# Reshaping a minibinder's interface with a freshwater metagenome protein

The starting design was a 94-residue helical minibinder. Its target was an unannotated protein from a freshwater metagenome, or possibly one domain of that protein.

Target: MSEIVNLKHGKLIGIKTSVFTIFNQEKYDPRAIPGAWQEFFAKASGTNLTNTKIFYGASIPSMSMDTPMDYFAGAIVDENTQVPDGFESVEIPEGNYLCHIHVGPITDIAGSYEKTYMEILPSSGKEMRPAPHLEIYNSELNPMDEKYEMTIAVPIL

Starting design: MPYYPILNPLSLHLERIEGENPDSDSPEQREKFERLAKFLGLAEYFRAVEKGKVDNDPENFKKYLEKGREYREKIKSGELTPKELLKLLREVLN

The binder's first helix lay across the target, with Ile6 against target Tyr113, Tyr117 and His133, and Leu7, Ser11 and Leu14 along the target loop carrying Thr21 and Ile22. From the second helix, Arg35 and Arg47 formed salt bridges with target Glu114 and Asp66, respectively. The third helix rested near target Pro122, and the fourth reached target Phe23.

All structures and binding outcomes here were computed, and none was confirmed by measurement.

## Step 1: L10M, L93W

In this binder, L10M with L93W was predicted to reduce binding. Leu10 had grazed target Ile22, and Leu93 had rested on target Phe23. The variant could not be placed reliably, so its contacts offered no explanation. The starting design remained the running best.

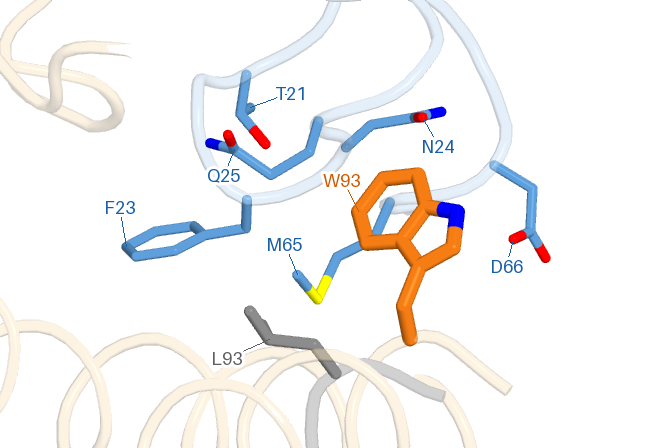
L93W near target Phe23, Asn24 and Met65, with the old side chain gray, the new one orange and target residues blue. Only one of the repeated predictions is pictured each time, with dashes for its possible hydrogen bonds; the text goes by what most predictions agree on, which may be fewer bonds.

## Step 2: L7Y, R47Y

Versus the running best, L7Y with R47Y was predicted to bind worse and was dropped. Leu7 had packed against target Thr21, and Arg47 against target Met65. Tyrosine lacks the charge for arginine's salt bridge to target Asp66, a plausible cost, although the new pose was uncertain.

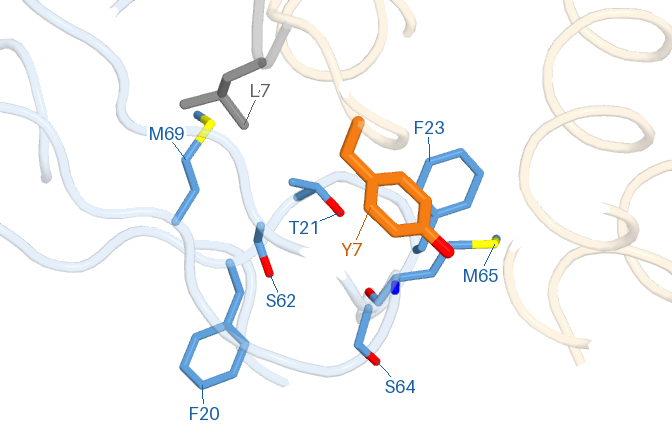
L7Y, laid onto the earlier pose, near target Thr21, Phe23 and Met65.

## Step 3: K38R, F61Y, L93M

Judged against the running best, the K38R, F61Y, L93M variant's predicted hold was firmer, and all three changes were kept. Where Lys38 had made only glancing contact, Arg38 lay against target Met118 and formed salt bridges with target Glu114 and Glu119. Tyr61's added hydroxyl hydrogen-bonded to the backbone of target Tyr117. Flexible Met93 kept leucine's contact with target Phe23 and also reached target Asn24 and Met65. The pose shifted, and any of these changes might have helped.

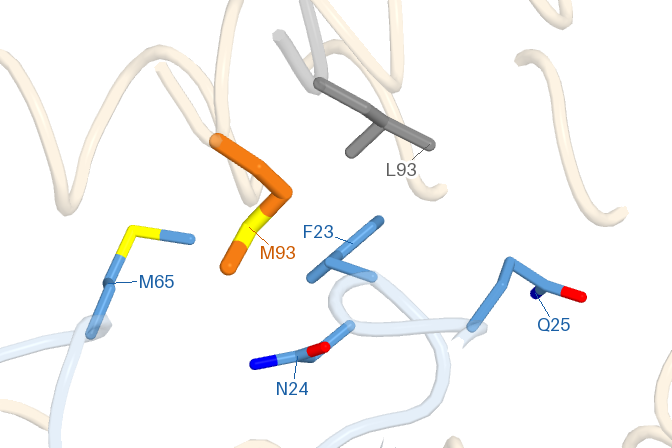
L93M beside target Phe23, Asn24 and Met65.

## Step 4: Y4G, N8L, L10F, P58S

Together, Y4G, N8L, L10F and P58S boosted predicted binding and were carried forward. Polar Asn8 had only brushed target Met69, whereas Leu8 packed against it and target Val19, probably a better match for those nonpolar side chains. In a shifted pose, Phe10 met target Ile22 instead of Tyr113, and Ser58 hydrogen-bonded to target Glu127, where proline had simply rested. Binder position 4 made little contact before or after.

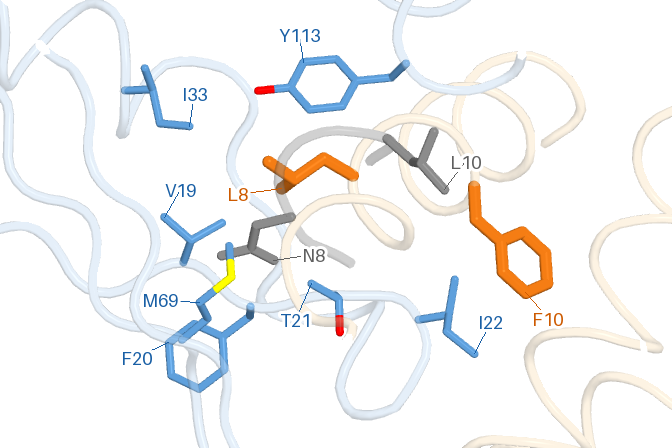
N8L and L10F among target Val19, Ile22, Met69 and Tyr113.

## Step 5: P2N, S11N, Y61F

The P2N, S11N, Y61F variant was expected to bind worse than the running best and was set aside. Asn2 gained contact with target Pro61, but Asn11 lost serine's hydrogen bonds to target Gln25, despite adding one to target Phe20. Phe61 lacked the hydroxyl that had bonded to target Tyr117. These polar losses may have outweighed the gains.

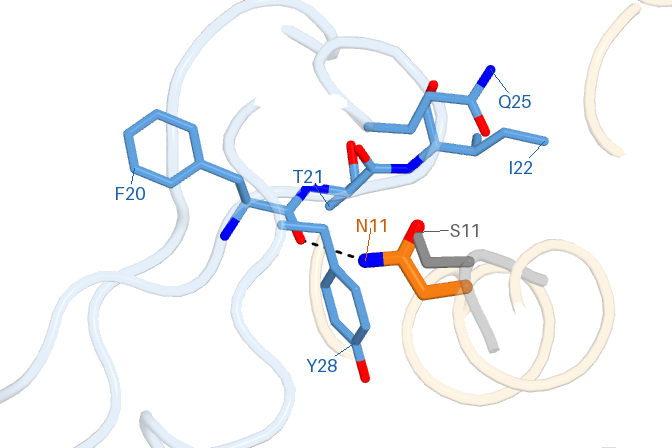
S11N beside target Phe20, Ile22 and Gln25.

## Step 6: P5E, L8I, S11K, N56F

With P5E, L8I, S11K and N56F, the modelled hold was far looser than the running best's, and none was kept. Glu5 lost proline's packing against target Tyr113 and Tyr117, Ile8 left target Val19, and Lys11 gave up the bonds to target Ile22 and Gln25. The pose shifted, and Phe56's new contact with target Met128 apparently could not compensate.

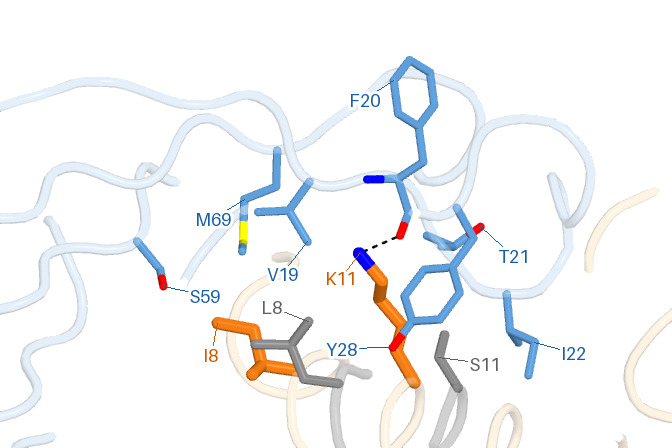
S11K and L8I near target Val19, Phe20, Tyr28 and Met69.

## Step 7: P2N, I6L, E15Q, A43L

In this binder, P2N, I6L, E15Q and A43L left predicted binding about the same, so the running best stood. As the pose shifted, Asn2 reached target Pro130 and the larger Leu43 settled on target Phe23. Meanwhile, Leu6 lost target Tyr117 and Gln15 lost target Pro30. Gains and losses may have cancelled.

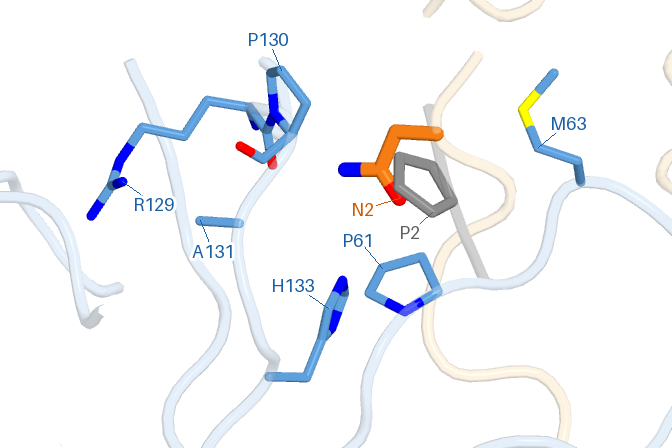
P2N near target Pro61, Pro130 and His133.

## Step 8: P2N, P9V

Versus the running best, P2N with P9V was predicted to bind better, and both were adopted. Pro2 had hardly met the target, but Asn2 touched target Pro61 and hydrogen-bonded through its backbone to target His133. Val9 kept proline's contacts with target Ala110 and Tyr113 and added Glu114. Replacing proline frees a backbone NH and relaxes local geometry, which might have helped at either site. P2N had brought no net gain in earlier combinations, so it could not be credited alone.

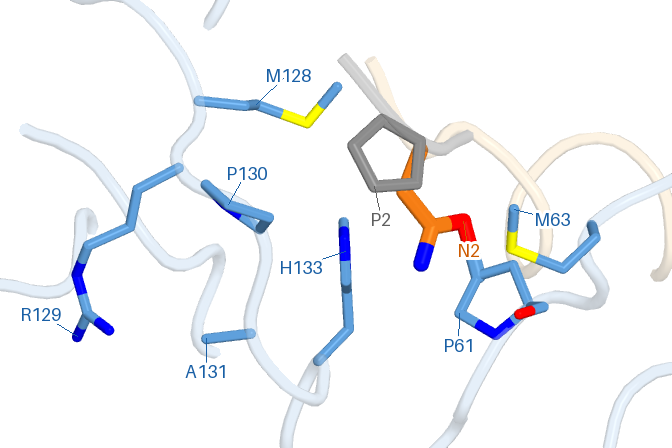
P2N near target Pro61, Met128 and His133.

## Step 9: N2W, S11A

Judged against the running best, the N2W, S11A variant's computed hold was looser, and it was discarded. Bulky Trp2 only skimmed the surface and lost the bond to target His133. Ala11 still nestled against the target loop but, lacking a hydroxyl, kept only its backbone hydrogen bond to target Gln25.

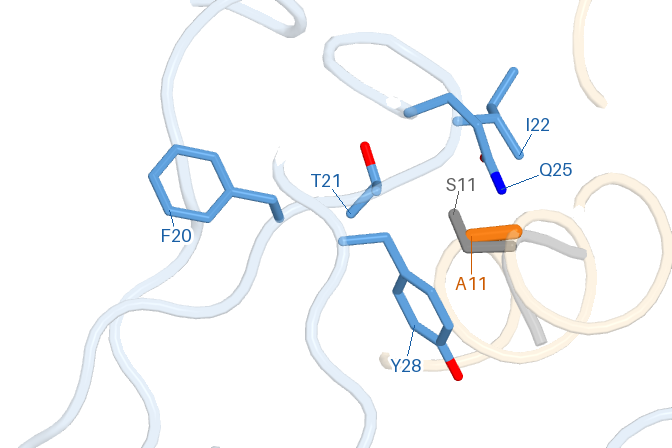
S11A beside target Ile22, Gln25 and Tyr28.

## Step 10: P5D, L14A, E15L

The changes P5D, L14A and E15L sharply reduced predicted binding and were dropped. Pro5 had sat against target Tyr113, Tyr117 and His133, Leu14 against target Ile22 and Gln25, and Glu15 against target Tyr28. The binder took a different pose in which no replacement made steady contact. Charged aspartate probably suited the aromatic patch poorly.

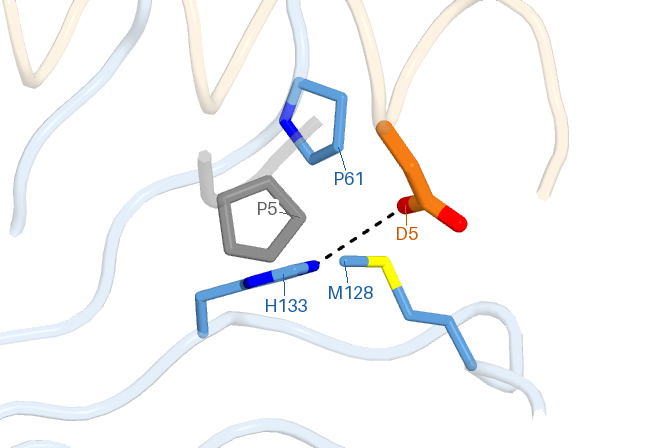
P5D near target Pro61, Met128 and His133, with the old binder laid onto the new pose.

## Step 11: L8I, F10N, R38P, R69Q

The L8I, F10N, R38P, R69Q variant was predicted to bind far worse than the running best, which stayed. Ile8 lost leucine's broad packing around target Val19, and Asn10 left target Ile22. Pro38 forfeited the salt bridge to target Glu119 and may have strained the binder's second helix. Binder position 69 had offered little contact to lose.

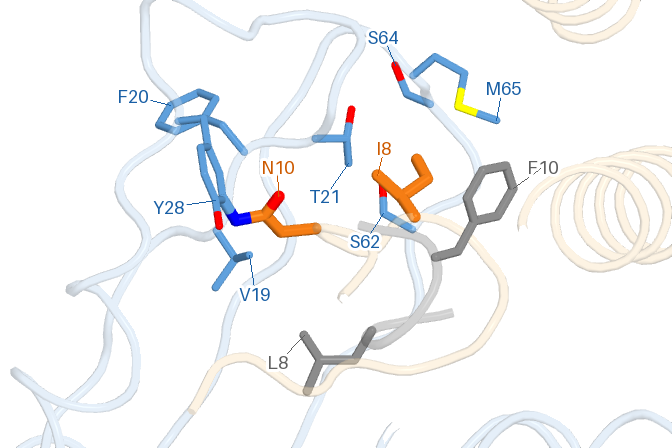
L8I and F10N near target Val19, Thr21 and Tyr28, with the old binder laid onto the new pose.

## Step 12: L7Y, R38W

With L7Y and R38W, the predicted hold was far looser, and neither was retained. Tyr7 traded target Thr21 and Ile22 for Phe23, while Trp38 stayed on target Met118 without the salt bridge to target Glu119. The added bulk may have caused the accompanying shift, in which binder Asn2 lost target His133.

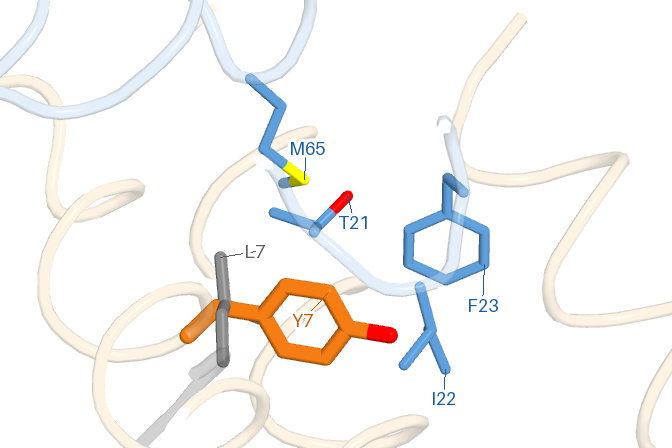
L7Y beside target Thr21, Ile22 and Phe23.

## Step 13: N2W, V9M

In this binder, N2W with V9M lowered computed binding and was set aside. Trp2 again lacked the backbone bond to target His133. Met9 kept target Ala110 and Tyr113 but lost Glu114, so neither larger side chain bought more contact of its own.

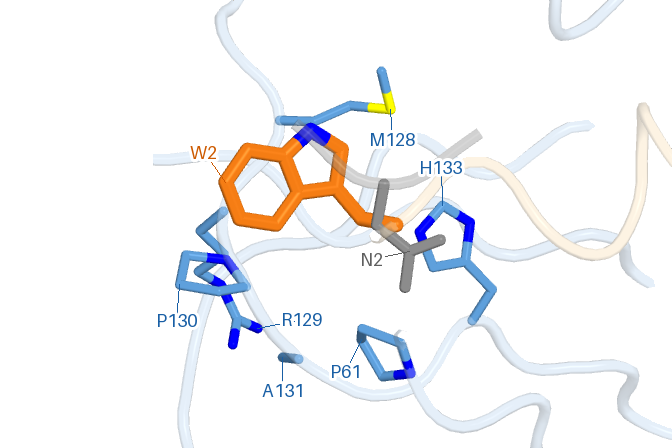
N2W near target Pro61, Pro130 and His133.

## Step 14: L7A, L12I, H13Y, R47K

Versus the running best, the L7A, L12I, H13Y, R47K variant was expected to bind worse and was discarded. Ile12 settled on target Tyr28, but small Ala7 no longer reached target Ile22, and Tyr13 lost histidine's hydrogen bond to target Glu114. Lys47 lost the salt bridge to target Asp66, suggesting that arginine's reach mattered as well as its charge.

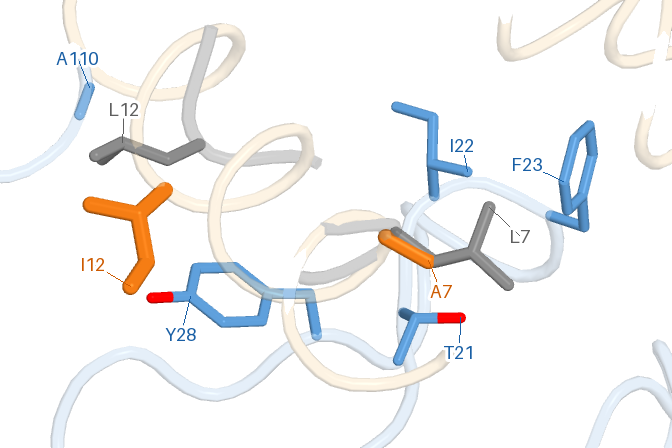
L7A and L12I among target Thr21, Ile22 and Tyr28.

## Step 15: V9G, R69T

Judged against the running best, the V9G, R69T variant's modelled hold was far looser, and it was dropped. Gly9 lost all of valine's packing against target Ala110, Tyr113 and Glu114, whereas Thr69 gave up only a faint touch on target Met118. Glycine also tends to destabilize helices, making V9G the likelier cause, though it was not tested alone.

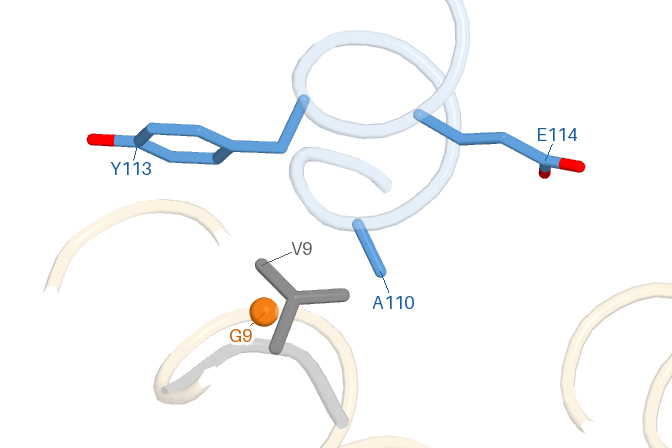
V9G facing target Ala110, Tyr113 and Glu114.

## Step 16: I6K, L7T, R47F

Together, I6K, L7T and R47F greatly reduced predicted binding and were not kept. Ile6 had lain against target Glu114, Tyr117 and Met118. In a different pose, Lys6 met target Pro61 and Ser62 instead, perhaps because its charge was costly to bury. Thr7 left target Thr21 and Ile22, and Phe47 lost arginine's contacts with target Phe23 and Asp66.

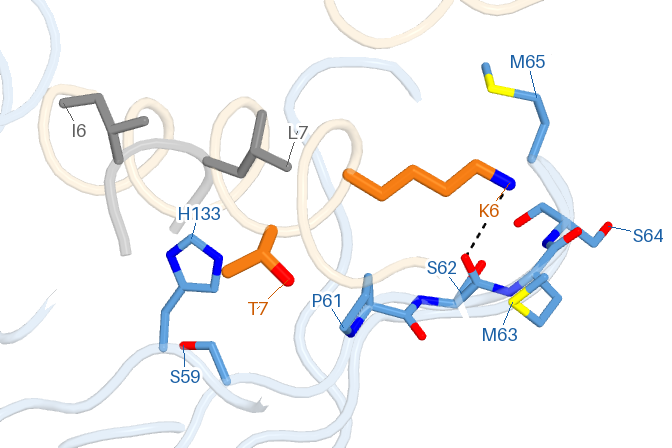
I6K and L7T near target Pro61 and Ser62, with the old binder laid onto the new pose.

## Step 17: F46L, E50Q

F46L with E50Q was predicted to bind better than the running best, and both were kept. Leu46 preserved phenylalanine's contacts with target Phe23 and Met65. Glu50 had placed a negative charge close to target Asp66, while neutral Gln50 packed against target Met65. Relief of that repulsion was a plausible reason, although the changes were not separated.

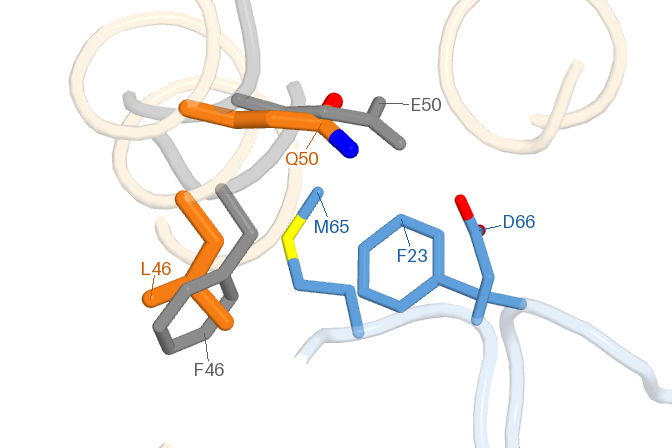
F46L and E50Q beside target Phe23, Met65 and Asp66.

## Step 18: P5L, L12F, L46M

With P5L, L12F and L46M, the computed hold was far looser, and the running best stood. Leu5 lost proline's contacts with target Ser59 and Tyr113, and Met46 left target Phe23 and Met65. Phe12 reached target Ile109 and Tyr113, but in the shifted pose binder Ile6 lost target Tyr113 and Glu114. The new packing may have come at the expense of the wider fit.

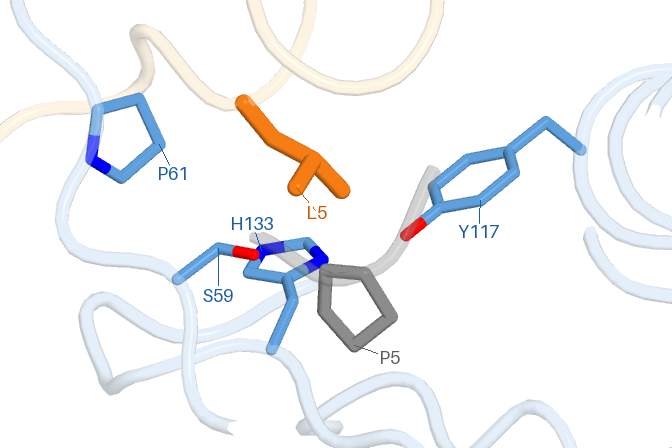
P5L near target Ser59, Tyr117 and His133, with the old binder laid onto the new pose.

## The resulting design

The best design overall came from step 17 and carried P2N, Y4G, N8L, P9V, L10F, K38R, F46L, E50Q, P58S, F61Y and L93M. It was predicted to bind far better than the start, with a confidently modelled interface.

Final design: MNYGPILLVFSLHLERIEGENPDSDSPEQREKFERLARFLGLAEYLRAVQKGKVDNDSENYKKYLEKGREYREKIKSGELTPKELLKLLREVMN

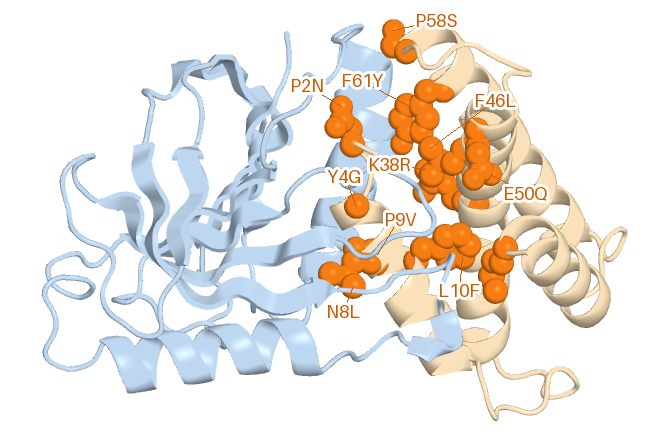
The whole final complex, with the target pale blue, the binder pale orange and side chains that differ from the start as orange spheres.

## What this target wants from a binder

Because changes always came in groups, preferences at single positions remained inferences. The predictions favored a first helix with closely fitting nonpolar side chains: Pro5, Ile6 and Val9 against the target helix around Tyr113, and Leu7, Leu8, Phe10 and Leu14 along the target stretch from Val19 to Tyr28. Binder Phe39, Leu46 and Leu65 extended this packing to target Met118 and Met65.

Around that core, they favored hydrogen bonds from Asn2's backbone to target His133, small Ser11 to target Ile22 and Gln25, Ser58 to target Glu127, and Tyr61 to target Tyr117. Near the target's acidic residues, they favored arginine at binder positions 38 and 47 and neutral glutamine at 50.

The predictions disfavored variants with charge at binder positions 5, 6 or 11, large aromatics at 2 or 7, smaller side chains at 7, glycine at 9 or proline at 38.